A tyrosine on one of the target's helices offers a binder both an aromatic ring to pack against and a hydroxyl to hydrogen-bond with. Nearby, a β-strand is available for backbone pairing. The target is a GAF and ANTAR domain-containing protein from Micrococcaceae (possibly just one domain of it), and the binder is a 64-residue minibinder.

Target: MTVATSEPAVHALDELQYGLGEGPCLTAVQGLTTIHVPDLREEARWPRYAAAAWAEGIGSVLSVPLPLQGEANAALNLYSSRTNGFSGADIKHAEAYAAQVSKALRLAVRVTQLTEDRKHLTTAMESRTTIDVAVGVIMAQNRCSQESALKILKIASSTRNVKLRDVAAAVVATVSEDPELLTHFDT

Starting binder: TLTARLRKGESLDEMFVREMDRYARENGSTEEQKQEILAVYIAPAANVTFNENVDRVEIVYFPN

This is the structural model for those sequences.
Amino acid sequence: MTVATSEPAVHALDELQYGLGEGPCLTAVQGLTTIHVPDLREEARWPRYAAAAWAEGIGSVLSVPLPLQGEANAALNLYSSRTNGFSGADIKHAEAYAAQVSKALRLAVRVTQLTEDRKHLTTAMESRTTIDVAVGVIMAQNRCSQESALKILKIASSTRNVKLRDVAAAVVATVSEDPELLTHFDT
Amino acid sequence: TLTARLRKGESLDEMFVREMDRYARENGSTEEQKQEILAVYIAPAANVTFNENVDRVEIVYFPN
Repeated sequence: MTVATSEPAVHALDELQYGLGEGPCLTAVQGLTTIHVPDLREEARWPRYAAAAWAEGIGSVLSVPLPLQGEANAALNLYSSRTNGFSGADIKHAEAYAAQVSKALRLAVRVTQLTEDRKHLTTAMESRTTIDVAVGVIMAQNRCSQESALKILKIASSTRNVKLRDVAAAVVATVSEDPELLTHFDT
Repeated sequence: TLTARLRKGESLDEMFVREMDRYARENGSTEEQKQEILAVYIAPAANVTFNENVDRVEIVYFPN
């Protein structure tokens, strides 16, 4: 059973570290190494942090980095009201948990990025193909060059304030739904 | 900073799932994407506990 506390003072310590630019959690993230503060009464590395943490009843701190490629930096923090509150087993368990969390969070970032890239590529490919078909339809209807047909689409897009791909889709959809009904565009 | 704290009676695995739900909402991930990420989460951390002197466990995120 893990004991969880909701104490505003501990949240304020995270903000204090961020504002000062120094502290065990930030140092763990920046150095990608576990930071152990076994006794806050004797901590000399971050004296302002140590004083504030001790005043709030914290005796020891453990910070384990969670490296997240291409995203915000994160760390796993453990707090104890006792000095020397973490056994060697606690430290090993915290590092093992952090490694698994980091692996999953790195994957989450990668999956999100790959999905966005796929959507952008698929949308670009679909738009170009539809535009090409619409150009062909206009060439046949108007007996004009490919370049002239593309200009007709671009003028319609600009005149109607509609994206080029949406004008092209309308041309293709109209012919697909009624092949005997030809869409007329002014030249 | 953003802080996610282990809740009373919550396991480390449950805290992780809750954090992935939050990530999914904030980044527009689909339910399928979330399940894909959770499927690679290796539960050797399941039933991991810390000694009784550990009063709080949290994940802190620093902004870019």

That tyrosine is target Tyr97. The binder lays two helices against the helix carrying it and pairs its second strand with target residues Asn73 to Tyr79. All structures and outcomes here come from computer prediction, with nothing measured in an assay. Each mutant makes one substitution in the baseline, meaning the best binder so far.

## Mutant 1: Arg56→Val

Binder Arg56, on the second strand, lies against target Val10 and Tyr79 and pairs with the Tyr79 backbone. The prediction for Arg56→Val: a better binder, which becomes the baseline.

Valine keeps those contacts and adds target Thr5, which binder Asp55 now hydrogen-bonds to, although the binder's N-terminus loses hydrogen bonds. A nonpolar side chain probably suits the Val10/Tyr79 patch better than a charged one.

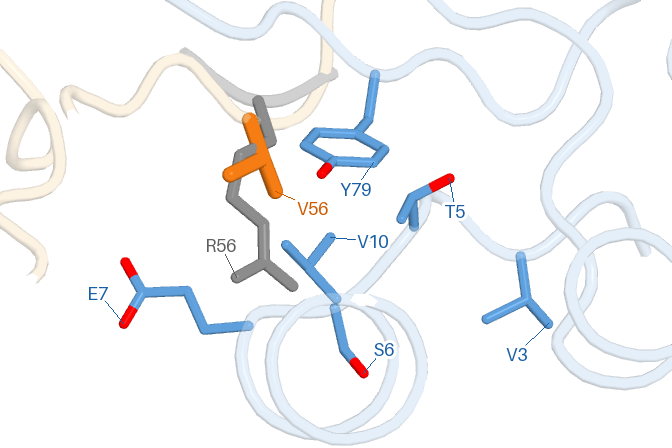
Arg56→Val, with the old side chain gray, the new one orange, and target residues including Thr5, Val10 and Tyr79 blue. Dashes in these pictures mark polar contacts in a single prediction; only those that persist from model to model count as bonds in the text.

## Mutant 2: Pro44→Ala

Pro44, in the binder's second helix, rests on target Ala96. Of the baseline and the Pro44→Ala mutant, the better predicted binder is the baseline, by a wide margin.

The alanine finds no stable contact, the binder shifts, and its Leu12 backbone loses a hydrogen bond to target Tyr97. Proline's rigidity may help hold this baseline in position.

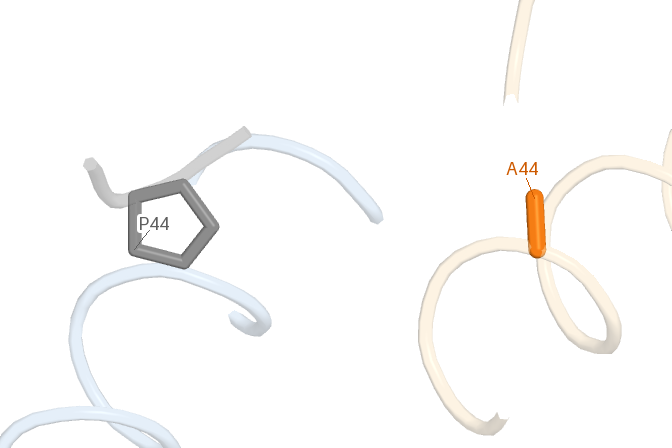
Pro44→Ala, with the old binder overlaid on the new pose and no target residue near enough to draw.

## Mutant 3: Glu19→Phe

Glu19, in the binder's first helix, has no lasting contact with the target. Built from the baseline, the Glu19→Phe mutant is predicted to be the stronger binder, and it is carried forward.

The ring packs against target Leu105, taking over from binder Met20, while binder Met15 and Tyr41 gain contacts with target Tyr97 and Val101, respectively. Covering a hydrophobic leucine, which glutamate does poorly, is the likely benefit.

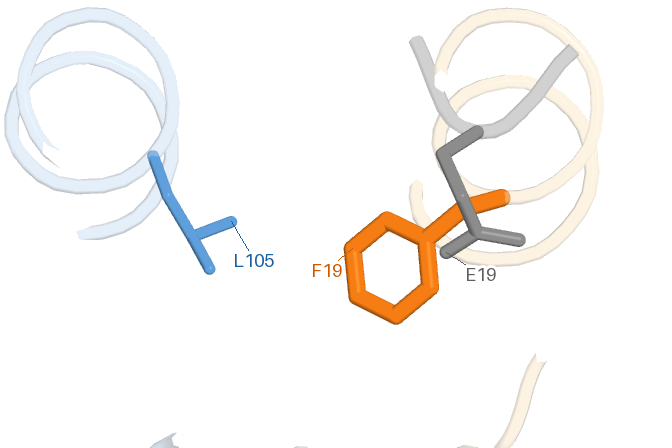
Glu19→Phe beside target Leu105.

## Mutant 4: Ala45→Gly

Binder Ala45 sits in a loop with no regular partner on the target. Ala45→Gly: no change in predicted binding, so alanine stays.

Glycine finds no partner either, and binder Tyr61 loses contact with target Ala74. The methyl group apparently contributes little.

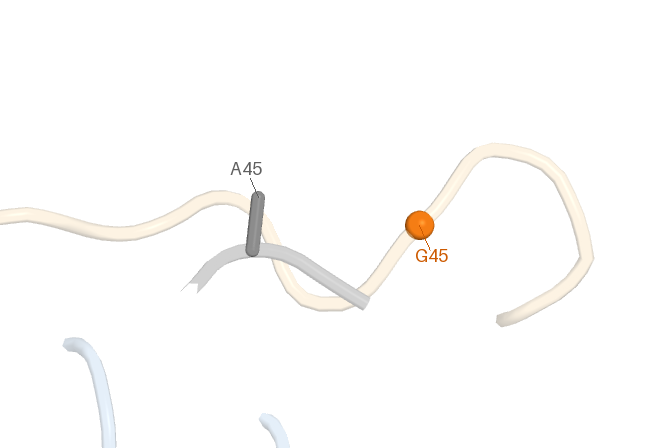
Ala45→Gly, with the old binder superimposed on the new pose and no target residue in range.

## Mutant 5: Pro44→Ala

In the current baseline, binder Pro44 only grazes target Gln100. Between this baseline and its Pro44→Ala mutant, the better computed binder is the mutant, which becomes the baseline.

Alanine settles against Gln100. Binder Tyr41 gains hydrogen bonds to target Tyr97 and Gln100, and binder Phe16 reaches target Leu105. Removing proline may let the helix seat more closely. The same substitution fares badly in mutant 2, and the only sequence difference is Phe19, which perhaps anchors the binder enough to make proline's rigidity unnecessary.

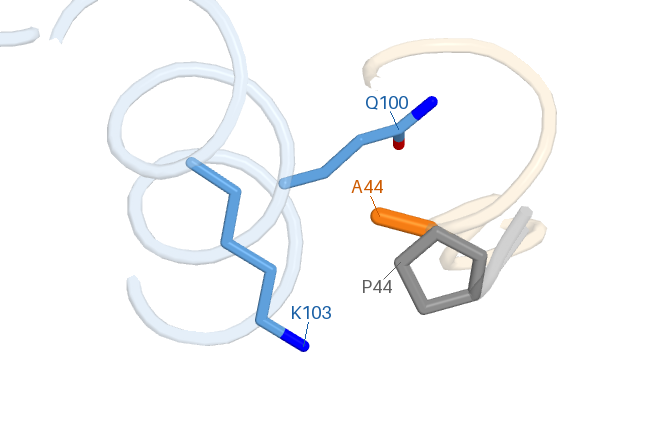
Pro44→Ala with target Gln100 and Lys103.

## Mutant 6: Met20→Gly

Met20, in the binder's first helix, lightly brushes target Leu105 and Ala108. Made from the baseline, the Met20→Gly mutant is modelled as a far weaker binder and is dropped.

Glycine holds no contact, and packing rearranges along both binder helices: some contacts form, but Phe16 loses target Leu105 and Ile37 loses target Ala104. Methionine probably supports the binder's fold, whereas glycine leaves a gap and tends to destabilize helices.

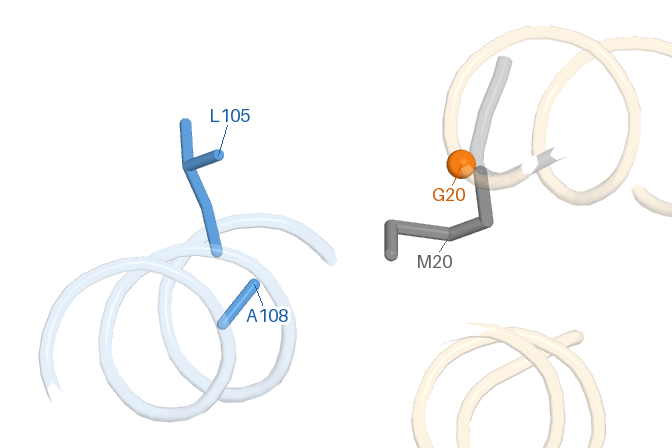
Met20→Gly near target Leu105 and Ala108.

## Mutant 7: Val56→Met

Binder Val56 touches target Thr5, Val10 and Tyr79. Val56→Met: binding is expected to stay about the same, and valine is kept.

Methionine trades Thr5 for target Glu7 while retaining Val10, Tyr79 and the backbone pairing. This fits a patch that prefers nonpolar side chains without demanding one shape.

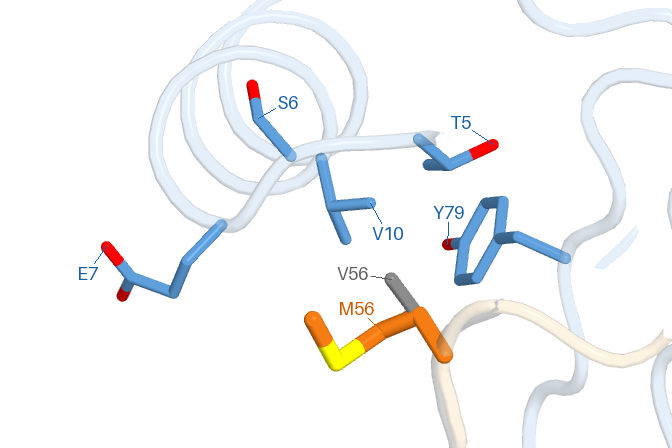
Val56→Met among target Thr5, Glu7, Val10 and Tyr79.

## Mutant 8: Tyr61→Leu

Tyr61, on the binder's second strand, leans on target Leu68 and Ala72. Of the baseline and the Tyr61→Leu mutant, neither is predicted to bind better, so the baseline stands.

Leucine contacts target Ala74 instead, and binder Phe62 picks up target Leu26. One set of hydrophobic contacts seems to compensate for the other.

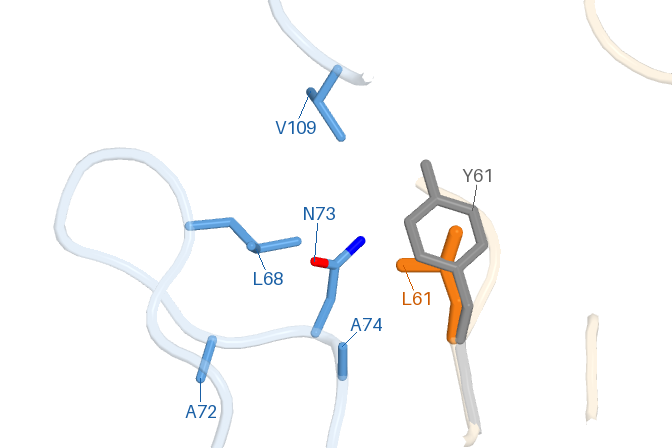
Tyr61→Leu with target Leu68, Ala72 and Ala74.

## Mutant 9: Val54→Met

Val54, in the binder loop before the second strand, sits against target Leu78 and Phe86. The Val54→Met mutant is computed to bind neither more strongly nor more weakly than the baseline and is set aside.

Methionine keeps both contacts and reaches target Asp90, but binder Asn51 loses its backbone hydrogen bond to that aspartate. Gains and losses around the loop plausibly cancel.

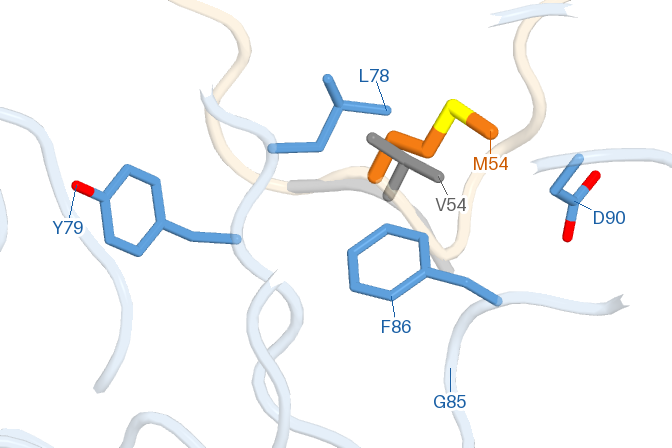
Val54→Met beside target Leu78, Phe86 and Asp90.

## Mutant 10: Phe16→Trp

Phe16, in the binder's first helix, covers target Val101, Ala104 and Leu105. Phe16→Trp: a worse predicted binder, so phenylalanine stays.

Tryptophan touches the same residues, so the contacts do not explain the drop. Its bulkier ring, with a polar NH, may fit this hydrophobic surface less well.

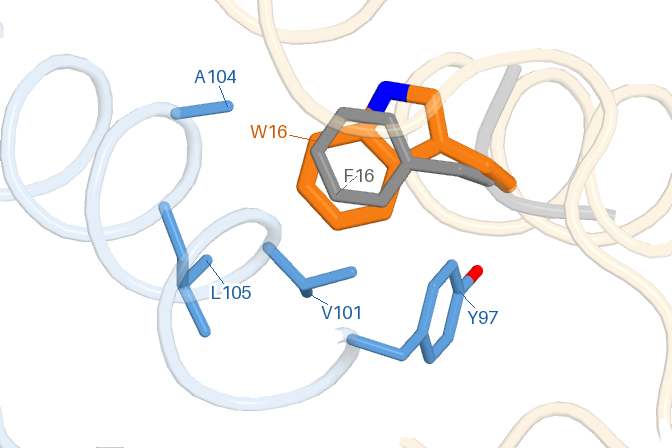
Phe16→Trp against target Tyr97, Val101, Ala104 and Leu105.

## Mutant 11: Glu36→Asp

Glu36, in the binder's second helix, just skims target Leu107. Between the baseline and the Glu36→Asp mutant, the prediction favors neither, and glutamate remains.

Aspartate makes the same glancing contact, although binder Tyr41 loses its hydrogen bond to target Tyr97. Side-chain length probably matters little for an acid this peripheral.

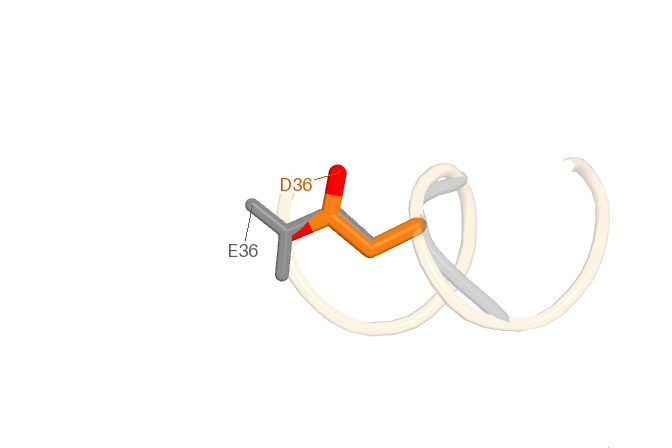
Glu36→Asp, with no target residue close enough to show.

## Mutant 12: Arg5→Leu

Arg5, on the binder's first strand, lies along target Glu7, Val10 and His11 and forms salt bridges with Glu7 and Asp14. Built on the baseline, the Arg5→Leu mutant is predicted to be neither stronger nor weaker, and is not kept.

Leucine still touches Glu7 and Val10 but cannot form salt bridges. Those may be worth little here, since water competes for exposed charges, or new contacts elsewhere may offset their loss.

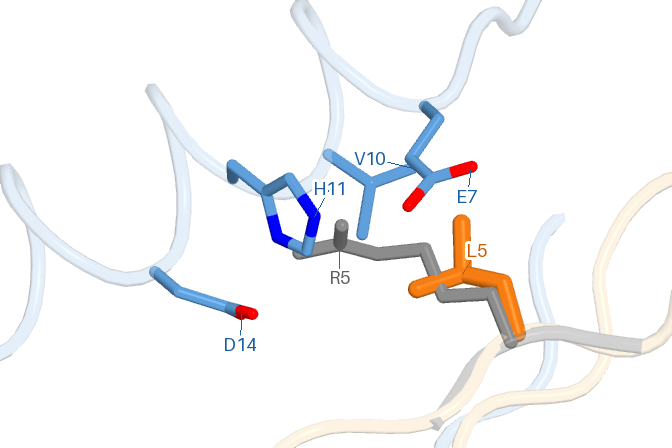
Arg5→Leu facing target Glu7, Val10, His11 and Asp14.

## Mutant 13: Asp55→His

Asp55 begins the binder's second strand, hydrogen-bonding to target Thr5 and Ser81, touching Ser80 and pairing with the Tyr79 backbone. Asp55→His: no real change in modelled binding, so aspartate stays.

Histidine preserves most of this, losing the hydrogen bond to Thr5 but adding packing against Ser81. The negative charge appears dispensable.

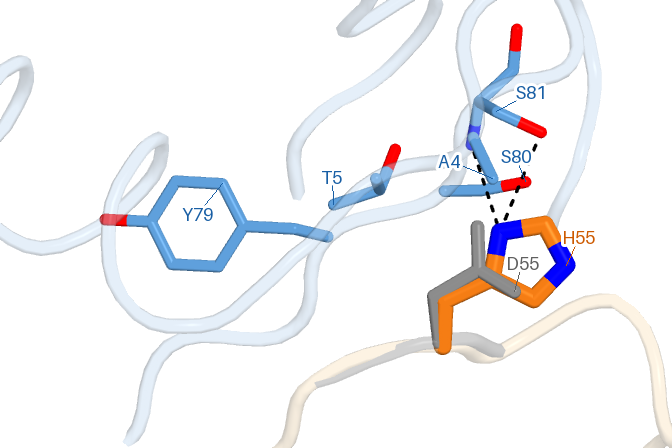
Asp55→His with target Thr5, Tyr79, Ser80 and Ser81.

## Mutant 14: Ala44→Gln

Binder Ala44 rests against target Gln100. Of the baseline and the Ala44→Gln mutant, neither is expected to be the better binder, and alanine is retained.

Glutamine extends to target Lys103 as well, while target Tyr97 loses its hydrogen bond with binder Tyr41 and its contact with binder Val48. With Phe19 present, either helix-friendly residue seems to serve.

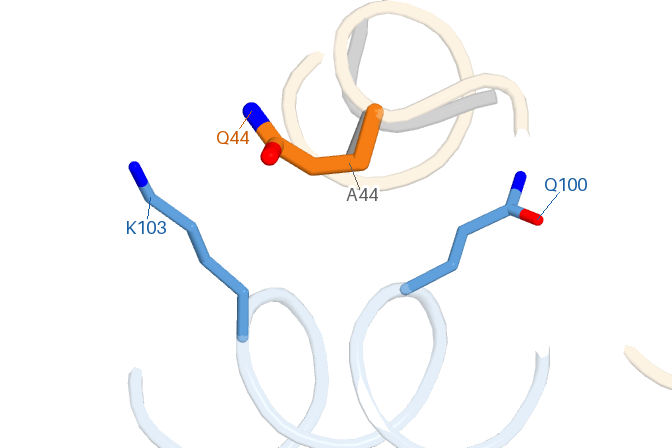
Ala44→Gln beside target Gln100 and Lys103.

## Mutant 15: Val60→Met

Val60, on the binder's second strand, pairs with the backbone of target Ala75. The Val60→Met mutant is predicted to bind about as well as its parent, which remains the baseline.

Methionine keeps the pairing and reaches target Asp14, while binder Tyr41 loses its hydrogen bond to target Tyr97. The backbone likely does most of the work at position 60.

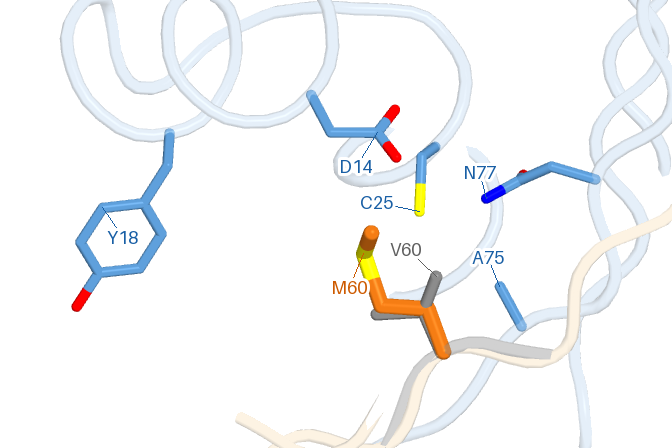
Val60→Met near target Asp14, Tyr18, Cys25, Ala75 and Asn77.

## What this target wants

The best design carries Arg56→Val, Glu19→Phe and Pro44→Ala. It is predicted to bind far better than the start, with a confidently modelled interface.

Final binder: TLTARLRKGESLDEMFVRFMDRYARENGSTEEQKQEILAVYIAAAANVTFNENVDVVEIVYFPN

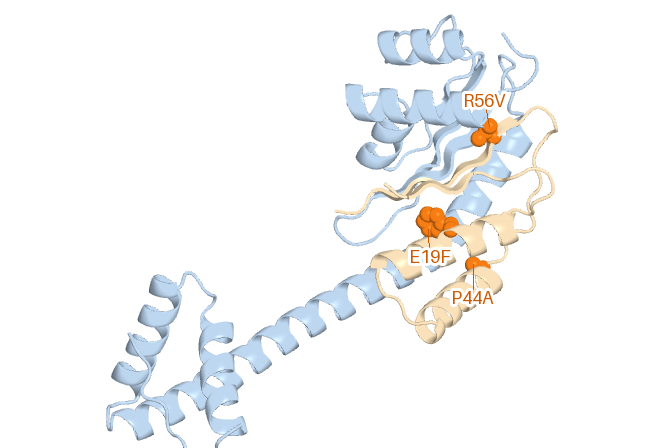
The final complex, with the target pale blue, the binder pale orange and the side chains that differ from the start as orange spheres.

The predictions favor hydrophobic cover for the target helix from Tyr97 to Ala108, supplied by binder Phe16 and Phe19, with the untested Leu12, Ile37 and Tyr41 alongside. At binder position 44, alanine or glutamine suits target Gln100 when Phe19 is present, whereas with Glu19, proline does much better than alanine.

Along the target strand, the models favor backbone pairing from binder residues 55 to 62, with a nonpolar side chain such as valine or methionine at 56. The alternatives tried at binder positions 5, 36, 45, 54, 55, 60 and 61 make little predicted difference, even when they add contacts. The predictions argue against returning to arginine at 56 or glutamate at 19, enlarging Phe16 to tryptophan, and especially replacing Met20 with glycine, however slight its contact with the target looks.